# Fitting a minibinder to the strands of a DUF2577 protein

A tyrosine sits on a strand of the target, a DUF2577 domain-containing protein from Lactobacillaceae, among greasy side chains bordered by charged ones. A 94-residue minibinder meets this site with its first strand and first helix. All structures and changes in binding here are predicted, not measured.

Target: MQARGGGPNDYADIVFGKVIATGPLQVQLSNNMVLPVSVLMVGRHASKYQAKLTYSDRTTEGDVKRTETVTIDESLQAGDGVAMIRADGGQSWYIFEKLGGGA

Starting binder: SEYSIKVIFEGKTFTAKIRARMEDGIVYANVDVTSDEDDVDEDYLDRIANLMAAIVYNRHARRYSASGKSLKFVIDVTVRVGGKTLTSPHTYSN

Modelled complex:
């Protein structure tokens, strides 16, 4: 088993921020630092994506199992909270989830 | 506060506003679904309610499976489209 190690730039953190603009994307950290779009990467679940879902639908003649393909739009808007992975010593920030940051 | 998602299904757009909390091992969610569509029958609204409940369940189950515990979900969906309102309760267990 090789232990993973390295310098300070080999580690990642989970960091929270708030979307303050979307054209171009800007995310503000709790220390008021603003991350420009050039260091941000937007993950699938903070964007528009397709999902295939199986669920039970009740009918007058009993339950019917349905499989549906839907488009889910979780695209970022100003006011949204985001969860991010900070990488490369702060040179890359991956947004992996939209949080309940809106009104 | 709450969060919102948009769901596009069969060319129609539905907006879901979701409020969720956990109490005593049960996740409670209220889901308010609206759309600009005005010519959707009640059977279709029921289908949308069931679909929205499944979406909310899978989103929350994804988050809570990191905790490693089996949970109960109580999801109340209200669909308001075209002057019609349908309220639909749902229960899930993982």
């Amino acid at each position: 088993m090789q232990a993973r190690g390295g310098g300070p730039n080999d580690y990642a953190d989970i960091v929270f921020g708030k979307v303050i603009a979307t054209g171009p994307l800007q995310v503000q950290l709790s220390n008021n630092m603003v991350l420009p779009v050039s260091v941000l990467m937007v993950g699938r679940h903070a964007s528009k994506y397709q999902a295939k879902l199986t669920y039970s639908d009740r009918t007058t003649e009993g339950d019917v199992k349905r499989t549906e393909t839907v488009t889910i739009d979780e695209s970022l808007q100003a006011g949204d909270g985001v969860a991010m992975i900070r990488a490369d010593g702060g040179q890359s920030w991956y947004i992996f989830e939209k949080l309940g940051g809106g009104a | 506060s709450e969060y919102s998602i948009k769901v596009i299904f069969e060319g129609k757009t539905f907006t879901a506003k979701i409020r969720a909390r956990m109490e005593d091992g049960i996740v409670y969610a209220n889901v308010d679904v609206t759309s600009d569509e005005d010519d959707v029958d009640e059977d279709y609204l029921d289908r949308i309610a069931n679909l929205m409940a499944a979406i909310v369940y899978n989103r929350h189950a994804r988050r809570y499976s990191a905790s490693g515990k089996s949970l109960k979900f109580v999801i109340d969906v209200t669909v308001r489209v075209g002057g019609k309102t349908l309220t639909s309760p749902h229960t899930y267990s993982n």

Each round makes substitutions in the template, the best design so far, and is compared with it. Binder residues are identified by position, while names such as Y55 always belong to the target.

## The helix face and its neighbouring strand

Problem: Round 1 changes E to R at loop position 2, F to D at strand position 9 and N to P at helix position 50. What happens?

Solution: The predicted effect is neutral, and the template stays. Position 2 gains a backbone hydrogen bond to G100, perhaps offsetting two costs: aspartate puts like charge beside E68, and proline keeps contact with Y55 but loses the hydrogen bond to D57.

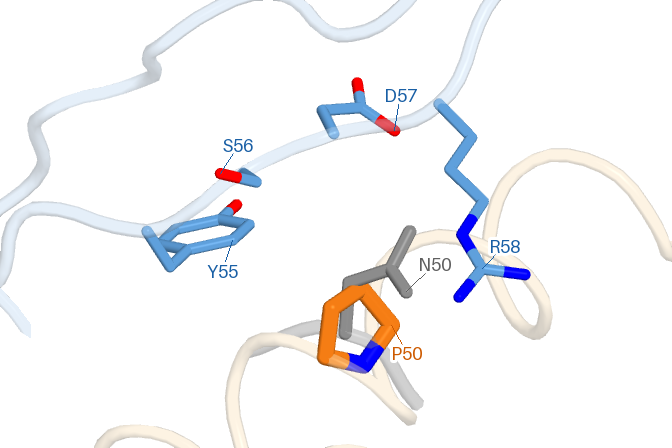
N to P at position 50 near target Y55 and D57, with the old side chain gray, the new orange and target residues blue. Each close-up shows one of several predicted models, with close polar atoms joined by dashes; the text counts only contacts that most of the models share.

Problem: What follows from I to E at strand position 5, with N to M at 50 and R to E at 59 in the helix?

Solution: The design ranks far lower, with no reliable placement on the target. Positions 5 and 59 had met E74 through packing and a salt bridge, so two new acids may repel it. Methionine also cannot replace asparagine's hydrogen bond to D57.

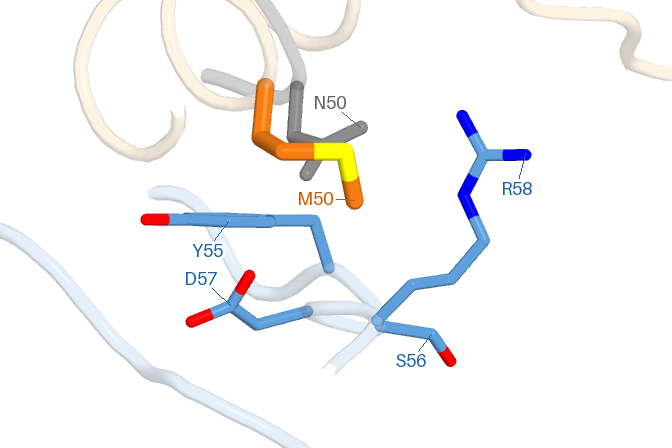
N to M at position 50, near target Y55 and D57.

Problem: How does K to T at strand position 6 fare, with L to I at 51 and A to P at 66 in the helix?

Solution: The rank holds about level. Threonine keeps the backbone hydrogen bond to D73, which needs no particular side chain. Isoleucine loses Y55 but still touches E68 and V70, and position 66 stays off the target.

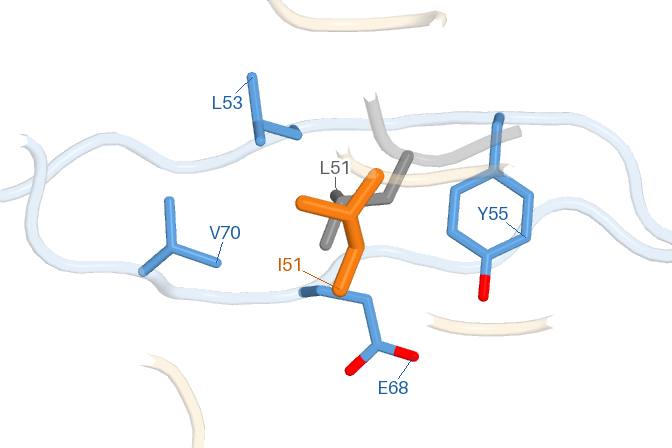
L to I at position 51, near target L53, Y55, E68 and V70.

Problem: What about A to L at position 54 and H to Q at 60, both in the helix?

Solution: The pair is predicted to be beneficial and enters the template. Alanine touched Y55, whereas leucine reaches L53, which position 51 now meets too. Position 60 makes no lasting contact, so added hydrophobic packing is the likelier cause.

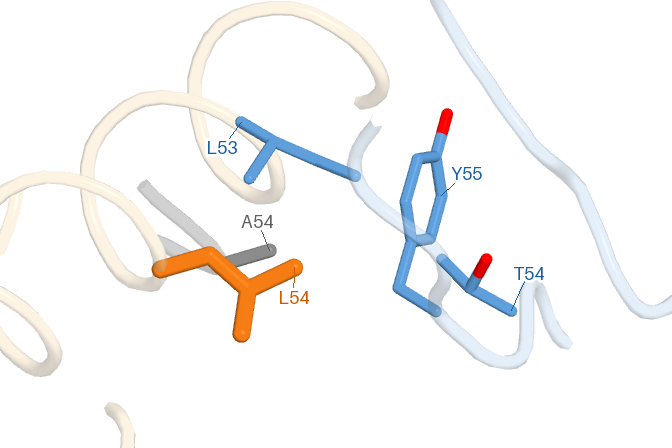
A to L at position 54, near target L53 and Y55.

## The strand pairing and the charges around it

Problem: Where do I to V at strand position 8 and D to M at helix position 43 lead?

Solution: The design ranks lower. Valine preserves the packing and backbone bond with T71, and methionine removes a like charge near D57, so the contacts leave the drop unexplained.

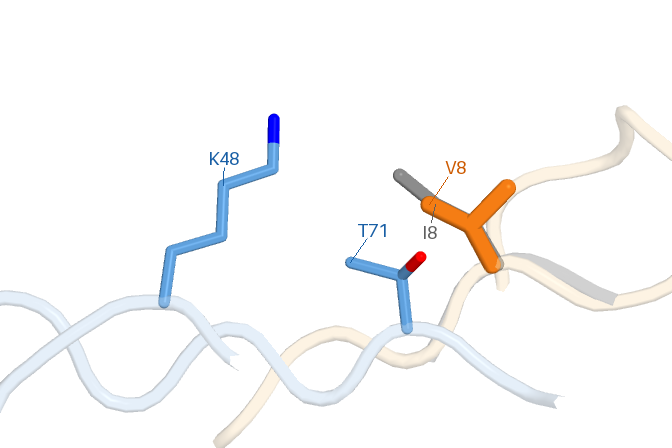
I to V at position 8, near target K48 and T71.

Problem: What comes of I to R at position 8, R to L at helix position 47 and L to I at 51?

Solution: The predicted effect is strongly negative, and the model cannot settle on a complex. Leucine cannot form arginine's salt bridge with E68, and position 8 trades its branched contact with T71 for a charge. Either could be responsible.

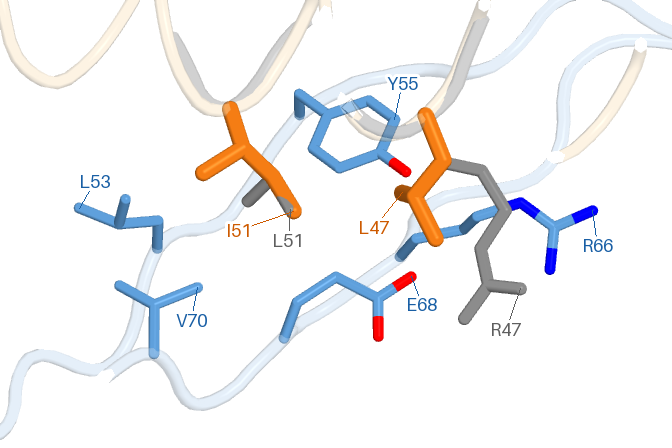
L to I at position 51 and R to L at 47, laid onto the earlier pose near target Y55, R66 and E68.

Problem: Suppose I to Y at position 8 and L to I at 51 join I to R at helix position 55?

Solution: By the model, this design is less likely to bind. Tyrosine adds contact with K48, and arginine bonds to Y49 and E74. However, position 55 leaves L53, 51 leaves Y55 and 7 leaves V70, suggesting that polar gains do not repay lost hydrophobic packing.

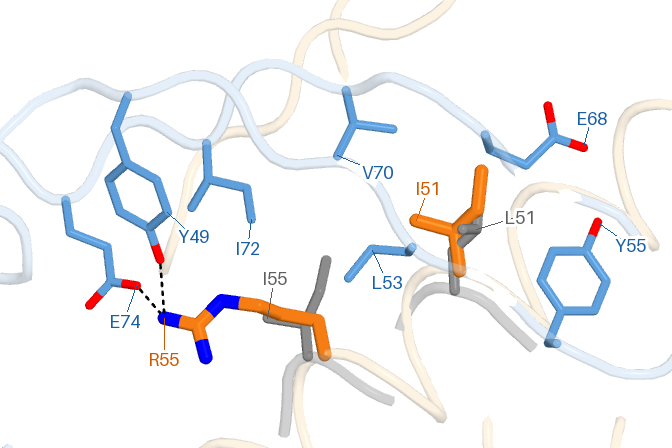
L to I at position 51 and I to R at 55, near target Y49, L53, Y55 and E74.

Problem: What do V to E at strand position 7 and R to K at helix position 63 do?

Solution: They are predicted to be highly deleterious, leaving the binder's placement uncertain. Position 63 only grazed the target, so suspicion falls on the charge introduced where valine rested against V70.

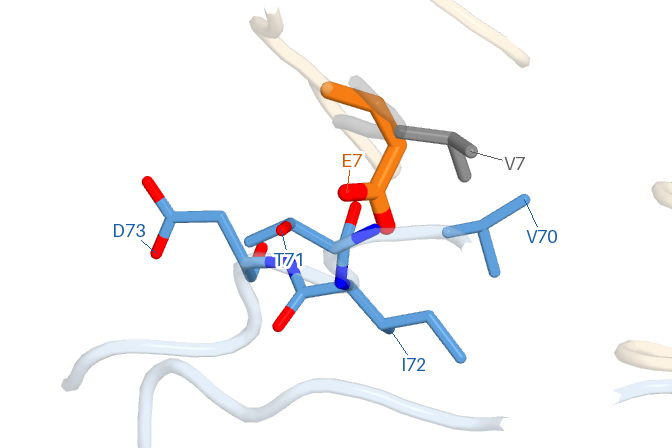
V to E at position 7, laid onto the earlier pose near target V70 and I72.

Problem: How does the strand take V to Y at position 7 and F to Y at 9?

Solution: It ranks lower. Position 9 adds a hydrogen bond to E68, but position 47 loses its salt bridge there. The ring at 7 gives up V70 and only brushes T71 and I72, perhaps being too bulky.

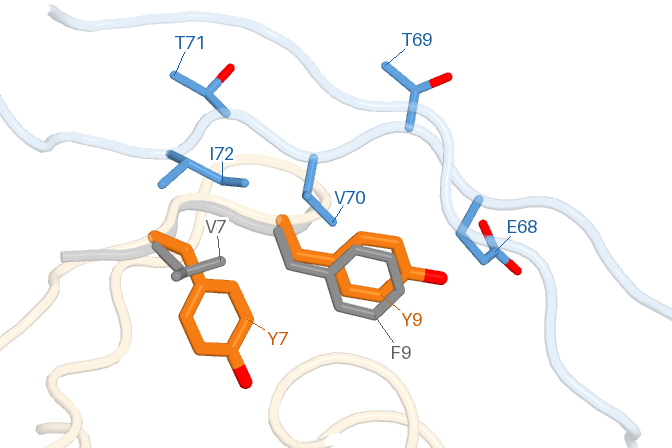
V to Y at position 7 and F to Y at 9, near target E68 and V70.

Problem: What is the effect of F to L at position 9, R to I at 47 and R to F at 59?

Solution: The design ranks much lower and has no dependable pose. Beyond losing the ring over V70, it discards the arginines paired with E68 and E74, plausibly leaving those acids without partners.

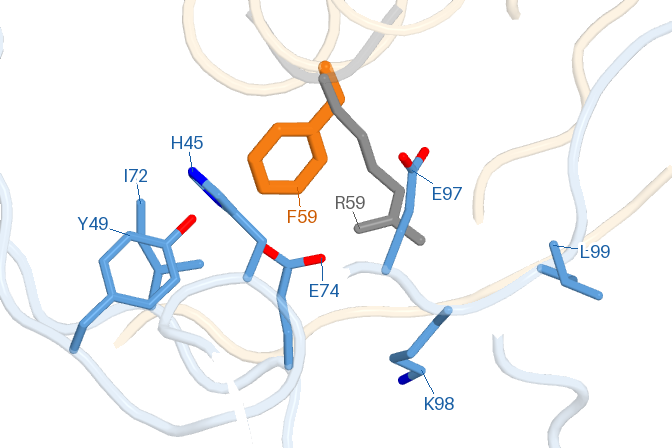
R to F at position 59, near target E74, E97 and K98.

Problem: And I to L at position 5, F to W at 9 and D to R at helix position 46?

Solution: This design is more likely to bind, by the model, and becomes the template. Leucine still touches E74, while tryptophan keeps the ring's packing and adds a hydrogen bond to E68. Arginine turns repulsion from D57 into a salt bridge and bonds to the R58 backbone, though it approaches positive R66. None is tested alone.

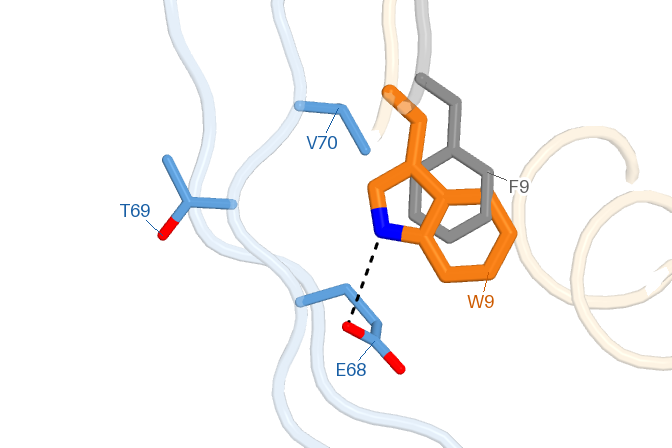
F to W at position 9, near target E68 and V70.

## The rim and the hydrophobic centre

Problem: What results from Y to Q at helix position 44, R to L at 63 and K to R at 72, on the fourth strand?

Solution: The predicted effect is positive, and all three are carried forward. Only position 63 touches the target, with leucine lying against E97 where arginine had no stable contact. The unchanged tyrosine at 3 now engages E74, K98 and L99, suggesting a snugger rim.

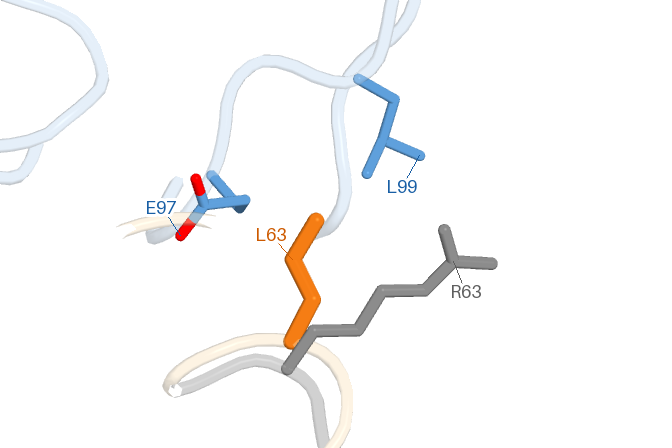
R to L at position 63, near target E97 and L99.

Problem: Do S to T at position 4 and K to T at 6, both in the first strand, matter?

Solution: They are predicted to be neutral. Position 4 still only skims K98, and the backbone bond from 6 to D73 survives.

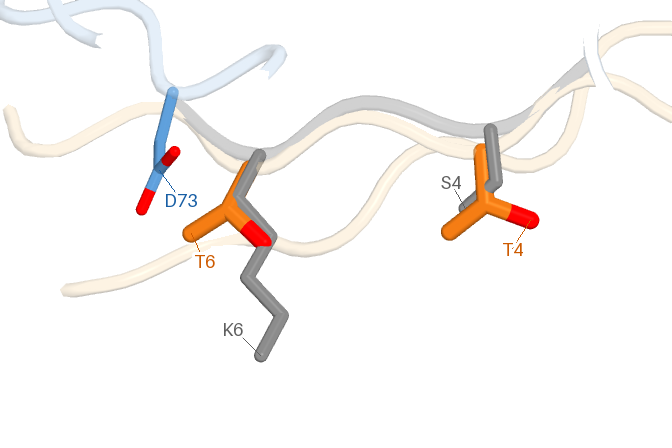
S to T at position 4 and K to T at 6, with target D73.

Problem: What if S to T at position 4 and K to T at 6 come with L to I at 51?

Solution: The rank is again about the same. Isoleucine lets go of L53 but retains Y55, E68 and V70, apparently enough packing.

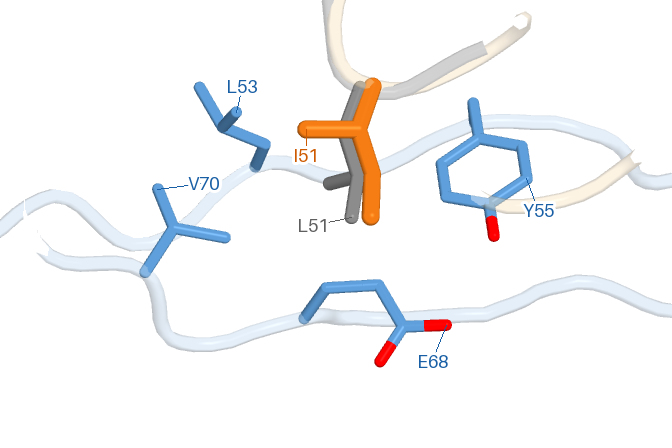
L to I at position 51, near target L53, Y55 and V70.

Problem: How about S to T at position 4, N to K at helix position 58 and V to I at 74, on the fourth strand?

Solution: The predicted effect is negligible. Lysine rests on L53, which asparagine hardly reached, while position 4 remains marginal and 74 stays outside the interface.

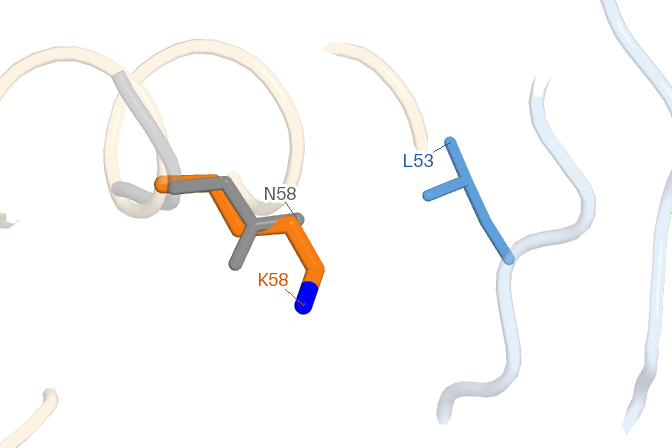
N to K at position 58, near target L53.

Problem: What follows L to A at position 51, N to S at 58 and L to K at 63?

Solution: The design is far less likely to bind, by the model. Alanine scarcely reaches L53 and abandons Y55, E68 and V70, probably leaving a hollow. Positions 58 and 63 lose touch with the target, and position 3 loses its hold on E74, K98 and L99.

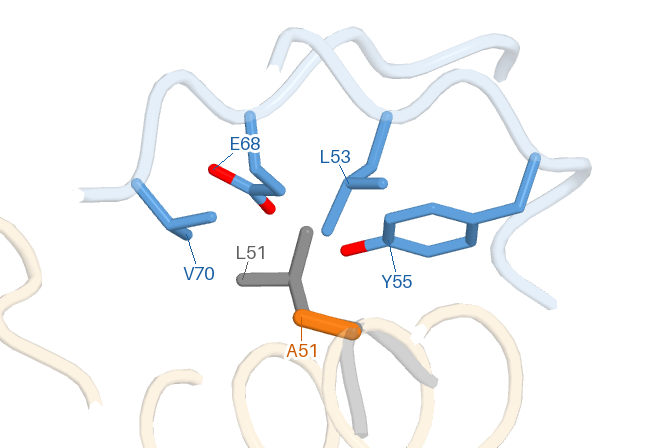
L to A at position 51, near target L53, Y55, E68 and V70.

Problem: What of W to F at position 9, D to G at loop position 24 and P to S at 89, on the fifth strand?

Solution: The rank barely moves. Positions 24 and 89 are off the interface, and phenylalanine packs against E68 and V70 without tryptophan's hydrogen bond. That bond seems dispensable, hinting that the earlier gain owed more to arginine at 46.

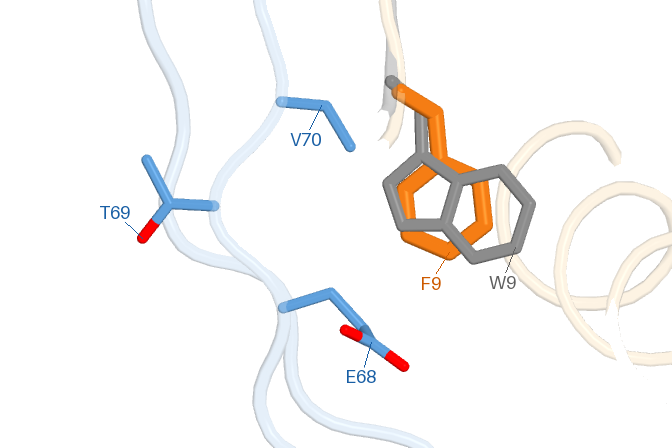
W to F at position 9, near target E68 and V70.

Problem: What do S to T at position 4 and P to S at 89 do together?

Solution: They are predicted to be neutral, so the template stays. Position 4 still grazes K98, and 89 has no lasting target contact.

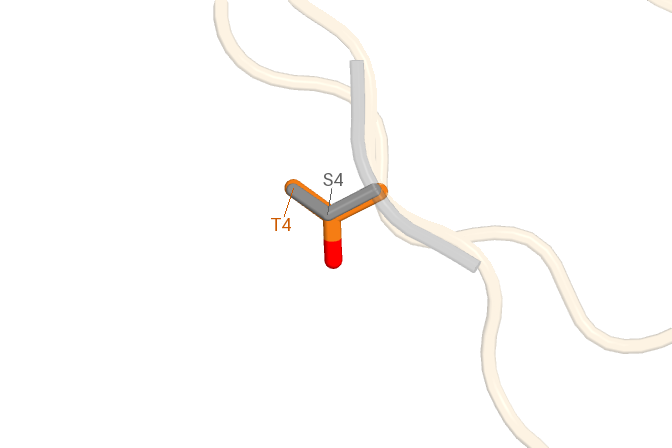
S to T at position 4, with no target residue close enough to draw.

## The whole interface

The best design ranks far higher than the start and has a confidently predicted interface. It carries L at 5, W at 9, Q at 44, R at 46, L at 54, Q at 60, L at 63 and R at 72.

Final binder: SEYSLKVIWEGKTFTAKIRARMEDGIVYANVDVTSDEDDVDEDQLRRIANLMALIVYNRQARLYSASGKSLRFVIDVTVRVGGKTLTSPHTYSN

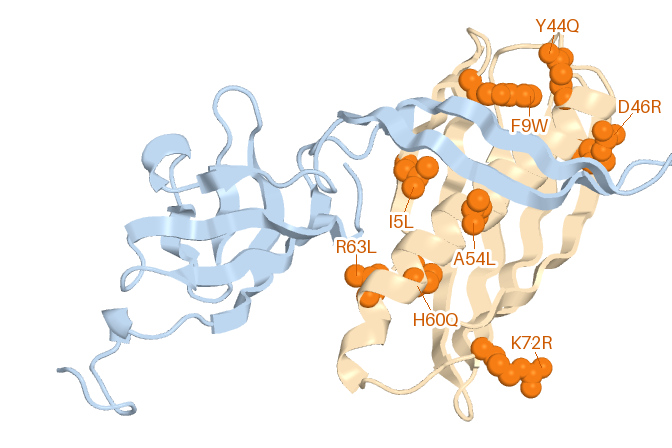
The final complex, with the target pale blue, the binder pale orange and side chains that differ from the start as orange spheres.

The predictions favor a strand whose positions 6 and 8 pair through the backbone with D73 and T71, with a small hydrophobic residue at 7 against V70. Either F or W suits position 9. In the helix, they favor substantial aliphatic side chains at 51, 54 and 55, covering L53, Y55, V70 and I72.

Around that centre, they favor arginines at 46, 47 and 59 facing D57, E68 and E74, with leucine at 63 and tyrosine at 3 along the rim. Because substitutions came in groups, the warnings are inferences: avoid acids facing E74, charge or bulk at 7, charge at 55, shrinking 51 to alanine, and removing the arginines at 47 and 59.